# Editing an antibody Fv against an HTH hxlR-type domain-containing protein

Target, an HTH hxlR-type domain-containing protein: MTADQSFLADCRARLAFDLLANTWNAVVIWALRHGPERPGALRERIGGISPKVLTETLRRLEFNGLVDRRAHPGSPPRVDYALTDLGHSLLPAIEAFGTWAFEHGDEVMAAQERASGD

Starting Fv, with heavy (HC) and light (LC) chains each numbered sequentially: VH: EVQLVQSGAEVKKPGESLKISCKGSGYTFTDYFIGWVRQMPGKGLEWMGDIEMLESYITYSEKFKVQVTISADKSISTAYLQWSSLKASDTAMYYCARLIVWSKGEPEDALDYWGQGTLVTVSS VL: DIVMTQTPLSLSVTPGQPASISCRSSQSVLRSNGDTYLHWYLQKPGQSPQLLIYKVSNRASGVPDRFSGSGSGTDFTLKISRVEAEDVGVYYCSQDSDSSTTFGQGTKVEIK

Co-folded model of the target and the binder:
Amino acid sequence: MTADQSFLADCRARLAFDLLANTWNAVVIWALRHGPERPGALRERIGGISPKVLTETLRRLEFNGLVDRRAHPGSPPRVDYALTDLGHSLLPAIEAFGTWAFEHGDEVMAAQERASGD
Amino acid sequence: EVQLVQSGAEVKKPGESLKISCKGSGYTFTDYFIGWVRQMPGKGLEWMGDIEMLESYITYSEKFKVQVTISADKSISTAYLQWSSLKASDTAMYYCARLIVWSKGEPEDALDYWGQGTLVTVSS
Amino acid sequence: DIVMTQTPLSLSVTPGQPASISCRSSQSVLRSNGDTYLHWYLQKPGQSPQLLIYKVSNRASGVPDRFSGSGSGTDFTLKISRVEAEDVGVYYCSQDSDSSTTFGQGTKVEIK
């Protein structure tokens, strides 16, 4: 990695940040880290996500090539979702960001509380 | 052509049960939600709830969640709205509508196609 | 629940003149995903409602460009640049939050 690489002007860096800035994108990718899940099971594991928001998130992740929607034989067919290779490649970044939040989240909340208290 | 066809008008007495239907065609039924909307005579629109058609997860309005049951039969592309015991205050027009969650690479969450309505009259 | 308040409740418009309908929410309707799911519907006399504008400013398929939507935060507006006879009916705004949908009380538009 050279010093002349820049995330500030690179449209690819902005794309990556936009993908992770959506509250539920990272959460759903993380929830799929252990293999395919049906939407209902995924909703139960995540908690606090409505059926509409989960559907929106899964379709957005599919559109971006991060998950695959898999139909299985039946009438009607059963559906589950799995991370693609590209989706799996985001897990270390999500974990790193989660680790930072765990270590420093109280500092952020304290700053917010001071600003709100004024 | 996307169509939502509702069952016919009903005339009922208080205390009777009722199940009305909404059948979708011209699209992949399990990719969408179906919402139910009440319109009392001379009044505006009230969302009652919706059902996700793939796994039948239901969201109810707090106002309606103990008054009605929403369900679906995916094998015939049909959603249902049901009362176990009708009241005179249930007299209204009931619409089903398709909730389009995702289209053209972005979320929409709008009721884009509506059924023709089912008039339910409950009188002593 | 989020309360959607429309003004005016009734509007009488000379054909060819503009019309404007306001919709105000009791709290922000911005979803956690960063989008605003504020929609407009038209119910013509004797008909089912039809989608007119979705997500503040997007026209549904087949909706004439004389209809436009705008707004942000809690204040939203539907405008009709030149009202025609076929525009008569009741206009509803709605919000679609993570767990509920709420309609405004409606605005009846008539030709005078």
């Amino acid at each position: 990695m050279t010093a002349d690489q820049s995330f500030l002007a690179d449209c690819r860096a902005r794309l990556a940040f936009d993908l992770l800035a959506n509250t539920w994108n990272a959460v759903v990718i993380w929830a799929l880290r252990h293999g395919p899940e049906r939407p209902g099971a995924l909703r139960e594991r995540i908690g606090g996500i409505s059926p509409k928001v989960l559907t929106e998130t899964l379709r957005r992740l599919e559109f971006n090539g991060l998950v695959d929607r898999r139909a299985h034989p039946g009438s009607p067919p059963r559906v589950d979702y799995a991370l693609t290779d590209l989706g799996h490649s985001l897990l270390p970044a999500i974990e790193a960001f989660g680790t930072w939040a765990f270590e420093h989240g109280d500092e952020v909340m304290a700053a917010q509380e001071r600003a709100s208290g004024d | 052509e996307v169509q939502l066809v509702q069952s016919g008008a009903e005339v009922k007495k208080p205390g009777e049960s009722l199940k009305i239907s909404c059948k979708g065609s011209g699209y992949t039924f399990t990719d969408y939600f179906i919402g139910w909307v009440r319109q009392m005579p001379g009044k505006g629109l009230e969302w009652m709830g919706d059902i996700e058609m793939l796994e039948s997860y239901i969201t109810y309005s707090e106002k309606f969640k103990v008054q009605v049951t929403i369900s679906a039969d995916k094998s015939i592309s049909t959603a249902y709205l049901q009362w176990s015991s009708l009241k005179a205050s249930d007299t209204a027009m009931y619409y089903c509508a398709r909730l389009i969650v995702w289209s053209k690479g972005e979320p929409e969450d709008a009721l884009d196609y509506w059924g023709q309505g089912t008039l339910v009259t409950v009188s002593s | 629940d989020i309360v959607m308040t429309q003004t005016p409740l009734s509007l009488s418009v000379t054909p060819g003149q503009p019309a404007s309908i306001s919709c105000r929410s009791s709290q922000s309707v911005l979803r956690s995903n960063g989008d605003t799911y504020l929609h407009w519907y038209l119910q013509k006399p004797g008909q089912s409602p039809q989608l007119l504008i979705y997500k503040v400013s997007n026209r549904a398929s087949g909706v004439p460009d004389r209809f436009s939507g705008s707004g942000s935060g809690t204040d939203f507006t539907l405008k009709i640049s030149r009202v025609e006879a076929e525009d008569v009916g009741v206009y509803y705004c709605s919000q679609d939050s993570d767990s509920s949908t709420t309609f405004g009380q409606g605005t009846k538009v008539e030709i005078k």

No experiment stands behind these structures or binding outcomes; all are computed predictions.

## HC D31E and HC D109Y

Problem: Would you expect HC D31E with HC D109Y to loosen the antibody's hold on the target?

Solution: No, the predicted hold tightens, and this mutant becomes the working design. In CDR-H3, HC D109 puts a negative charge beside target E56. Tyrosine removes that repulsion, rests against target K52 and E56, and hydrogen-bonds to E56 and the K52 backbone. In CDR-H1, HC E31 keeps the salt bridge to target R69 but loses a backbone hydrogen bond to target R59. The tyrosine chemistry looks helpful, though the edits share the credit.

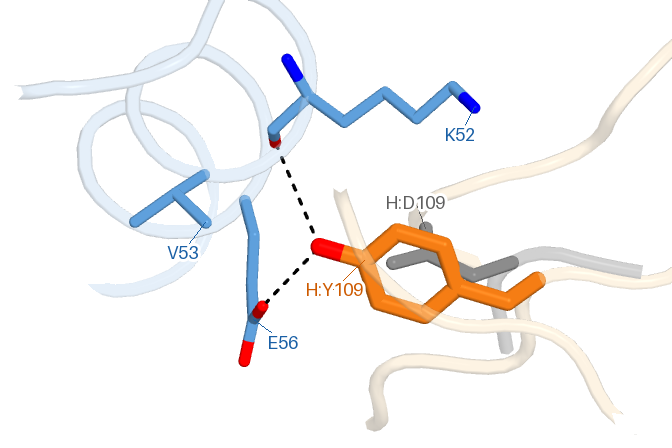
HC D109Y, with the old side chain gray, the new one orange, and target K52, V53 and E56 blue. Dashes in these pictures mark polar contacts in a single prediction; only those that persist from model to model count as bonds in the text.

## HC Y109F

Problem: Does HC Y109F weaken or strengthen the association?

Solution: It greatly weakens the predicted association, so tyrosine stays. Phenylalanine still lies against target K52 and E56, but both hydrogen bonds vanish, suggesting that the ring needs its hydroxyl.

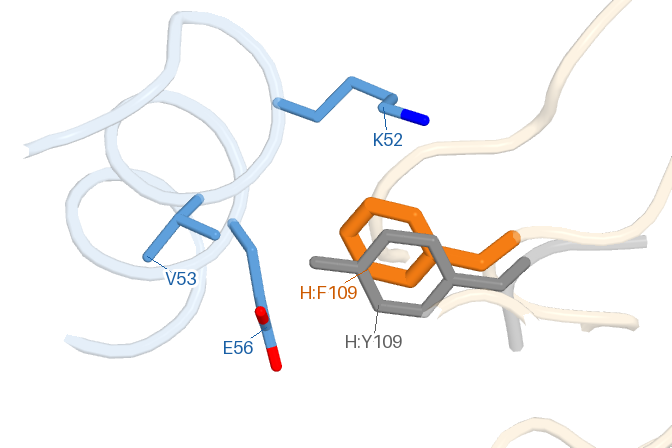
HC Y109F beside target K52, V53 and E56.

## HC Y57S

Problem: Would you say HC Y57S favours or disfavours binding?

Solution: It favours predicted binding and joins the working design. The CDR-H2 tyrosine touches target G40, R43 and P51, whereas serine reaches only P51. Nearby, HC E55 gains packing against target R38. A smaller residue may let the loop settle, but the contacts offer no clear explanation.

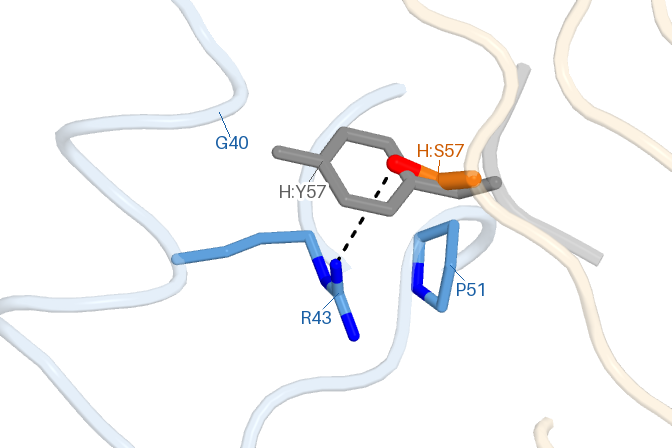
HC Y57S beside target G40, R43 and P51.

## HC F33W and HC W102D

Problem: Should a mutant with HC F33W and HC W102D keep, gain or lose binding?

Solution: It is likely to lose binding heavily and is dropped. Beforehand, HC F33 in CDR-H1 meets target P51, K52 and T55, while HC W102 in CDR-H3 covers target E56, R59, R60 and F63. The mutant cannot be placed reliably on the target, so its contacts are unknown and neither edit can be singled out.

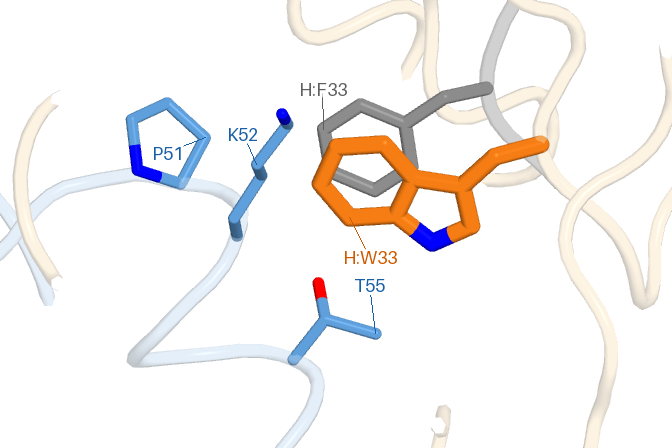
HC F33W with target P51, K52 and T55.

## HC K104R

Problem: Would you expect HC K104R to loosen the hold?

Solution: No, the modelled hold is about the same, and lysine stays. Neither side chain makes lasting contact with the target from this CDR-H3 position, which probably explains the indifference.

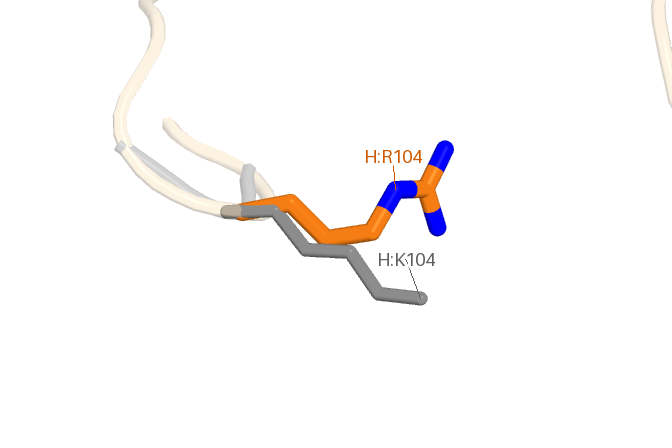
HC K104R, with no target residue near enough to draw.

## HC F33W and HC W102E

Problem: Does HC F33W with HC W102E weaken or strengthen the association?

Solution: It sharply weakens the computed association, and the working design stands. Again, no dependable bound structure emerges. The larger HC W33 may crowd target P51, K52 and T55, or glutamate may poorly replace a broad ring against target R59, R60 and F63, despite the positive charges there.

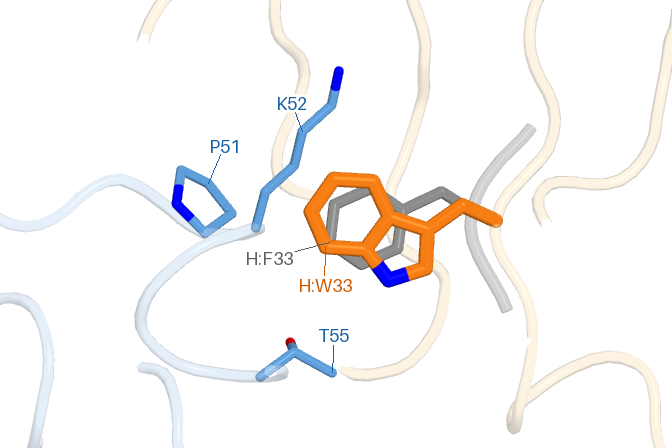
HC F33W with target P51, K52 and T55.

## HC L99D

Problem: Does HC L99D favour or disfavour binding?

Solution: It disfavours predicted binding, so leucine remains. Both residues reach target K52 from CDR-H3, and aspartate adds a salt bridge, as does LC D96. However, HC D50 loses its packing against that lysine. Burying another acid among these may cost more than the bridges return.

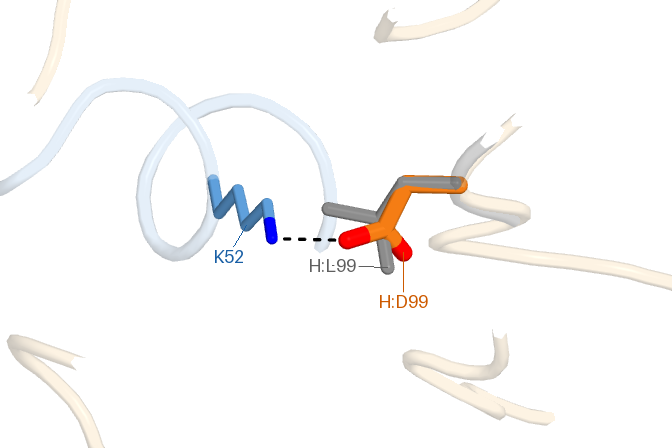
HC L99D beside target K52.

## HC Y109S

Problem: Is the HC Y109S mutant expected to keep, gain or lose binding?

Solution: It is likely to lose binding and is set aside. Tyrosine's packing and hydrogen bonds with target K52 and E56 disappear, along with the salt bridge from HC D50 to K52. Serine has a hydroxyl but seems too short to deliver it.

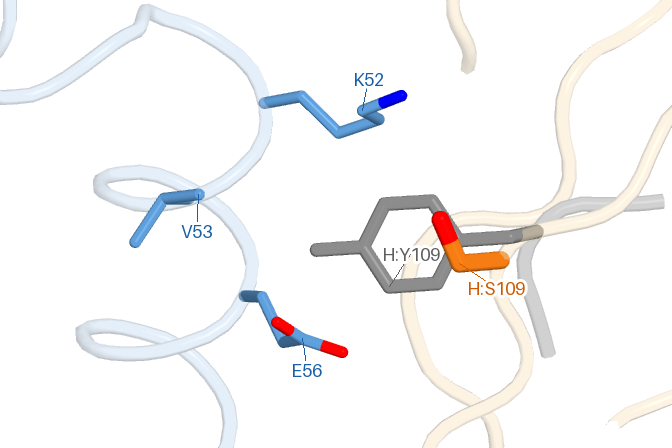
HC Y109S with target K52, V53 and E56.

## HC T28D and HC I58T

Problem: Would you expect HC T28D with HC I58T to loosen the hold?

Solution: No, the predicted hold tightens, and both edits enter the working design. Neither original residue steadily touches the target. Now HC D28 in CDR-H1 grazes target R69, and HC T58 in CDR-H2 brushes target P51. The benefit may be indirect: HC T30 gains hydrogen bonds to target R69, although HC E55 loses one to the backbone of target G40.

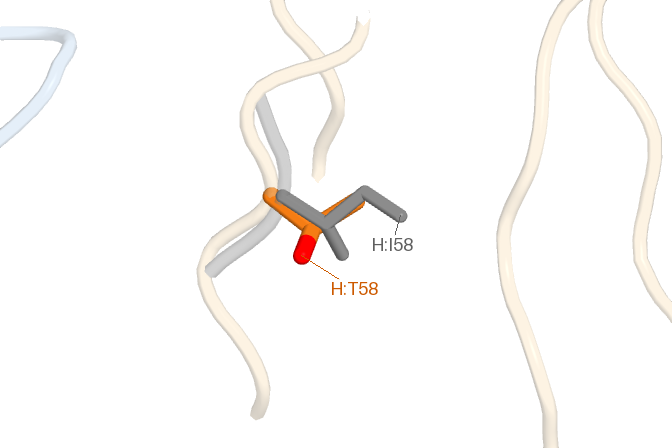
HC I58T, with no target residue near enough to draw.

## HC D50Y and HC T58I

Problem: Does HC D50Y with HC T58I weaken or strengthen the association?

Solution: It weakens the modelled association, and neither edit is kept. In CDR-H2, HC Y50 still touches target K52 but cannot form aspartate's salt bridge, while HC I58 gives up the faint contact with target P51. The lost charge pair is a plausible cause, though this mutant does not isolate it.

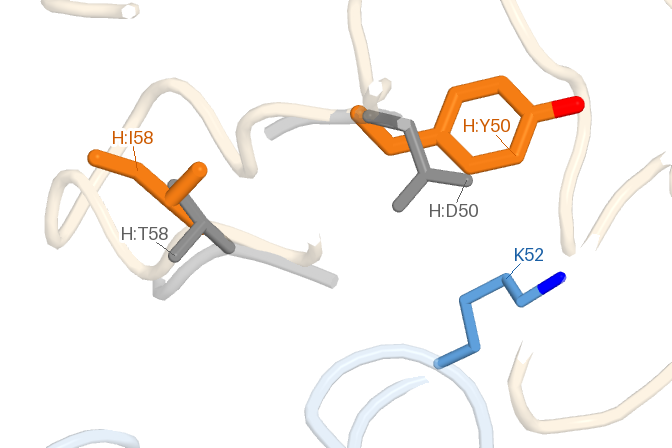
HC D50Y and HC T58I with target K52.

## HC E55K and LC S99T

Problem: Would you say HC E55K with LC S99T favours or disfavours binding?

Solution: The pair strongly disfavours predicted binding and is discarded. In CDR-H2, HC E55 forms a salt bridge with target R38 and lies against P39 and G40; lysine retains only G40. In CDR-L3, LC residue 99 skims target K52 either way. Charge reversal near an arginine is the likelier culprit, but is not tested alone.

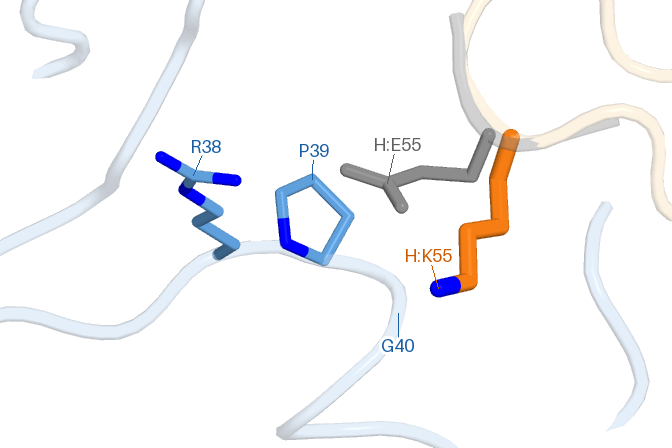
HC E55K beside target R38, P39 and G40.

## HC E31D and HC P107L

Problem: Should a mutant with HC E31D and HC P107L keep, gain or lose binding?

Solution: It is likely to lose binding, so the working design stands. HC E31 by now leans on target R59 and pairs with its charge; aspartate loses that packing but bridges both target R59 and R69. In CDR-H3, HC P107 rests on target E56, a contact leucine loses. Lost packing or a looser loop may outweigh the extra bridge.

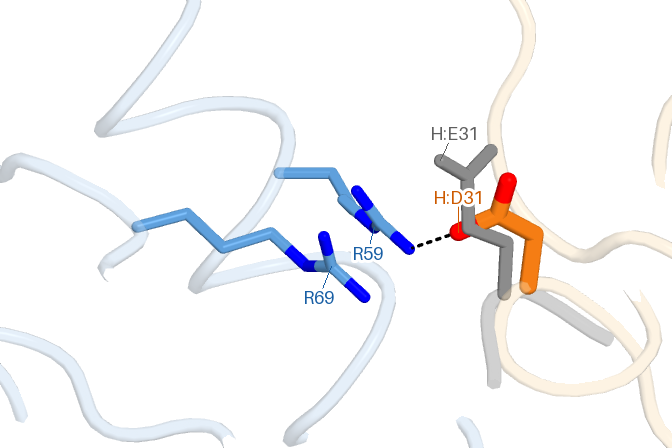
HC E31D beside target R59 and R69.

## HC F29V

Problem: Would you expect HC F29V to loosen the hold?

Solution: No, the computed hold is essentially unchanged, and phenylalanine stays. Valine loses this CDR-H1 contact with target P77, but framework residue HC K74 gains packing and a hydrogen bond there, perhaps compensating.

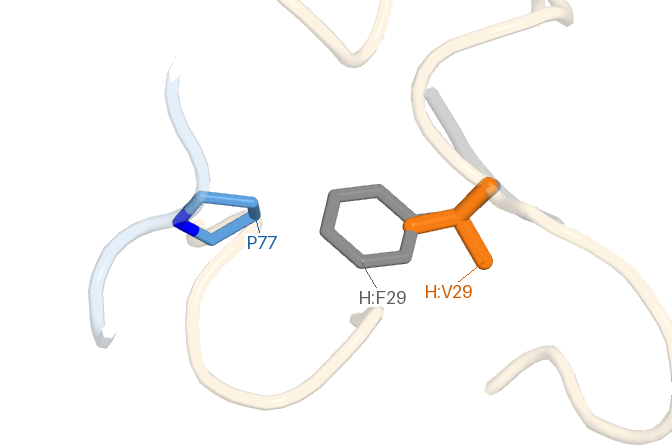
HC F29V with target P77.

## HC D50Q

Problem: Does HC D50Q weaken or strengthen the association?

Solution: It weakens the predicted association, so aspartate remains. Like tyrosine, glutamine touches target K52 without a salt bridge. LC D96 forms one instead, apparently without making up the loss. This single edit supports a preference for negative charge at HC position 50.

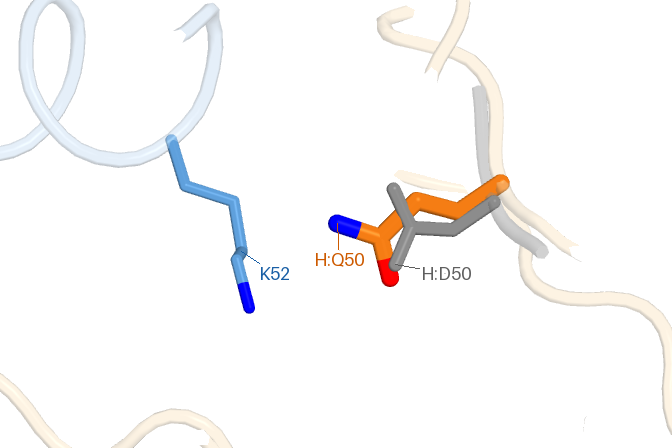
HC D50Q beside target K52.

## HC F33V and HC E55Y

Problem: Does HC F33V with HC E55Y favour or disfavour binding?

Solution: It strongly disfavours modelled binding, and neither edit is kept. Where HC F33 spans target P51, K52 and T55, valine only grazes K52. HC Y55 touches target P39 and P51 but forfeits the salt bridge to target R38. Either loss could contribute.

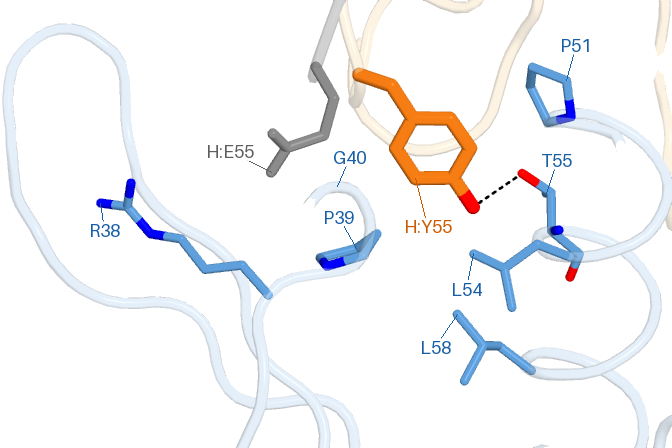
HC E55Y with target residues including R38, P39, G40 and P51.

## What this target wants

The best design carries HC T28D, D31E, Y57S, I58T and D109Y, and is predicted to bind far better than the start.

Final sequence: VH: EVQLVQSGAEVKKPGESLKISCKGSGYDFTEYFIGWVRQMPGKGLEWMGDIEMLESSTTYSEKFKVQVTISADKSISTAYLQWSSLKASDTAMYYCARLIVWSKGEPEYALDYWGQGTLVTVSS VL: DIVMTQTPLSLSVTPGQPASISCRSSQSVLRSNGDTYLHWYLQKPGQSPQLLIYKVSNRASGVPDRFSGSGSGTDFTLKISRVEAEDVGVYYCSQDSDSSTTFGQGTKVEIK

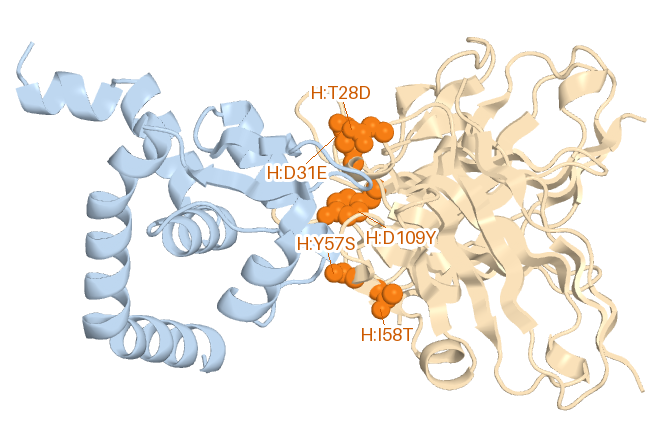
The final complex, with the target pale blue, the binder pale orange, and side chains that differ from the start as orange spheres.

The predictions favour surrounding target K52 and E56 with a tyrosine at HC 109, an aspartate at HC 50 and a nonpolar leucine at HC 99. They also favour keeping the aromatic HC F33 and HC W102 against the target helix, and the acidic HC E55 opposite target R38, though that evidence comes from paired edits. Small serine suits HC 57, while HC D28, E31 and T58 are supported only in combinations. HC 29 and 104 tolerate the edits tried.

The predictions argue against removing the hydroxyl or reach of HC Y109, neutralising HC D50, or adding an acid at HC 99. On this target, an extra salt bridge does not by itself promise better predicted binding.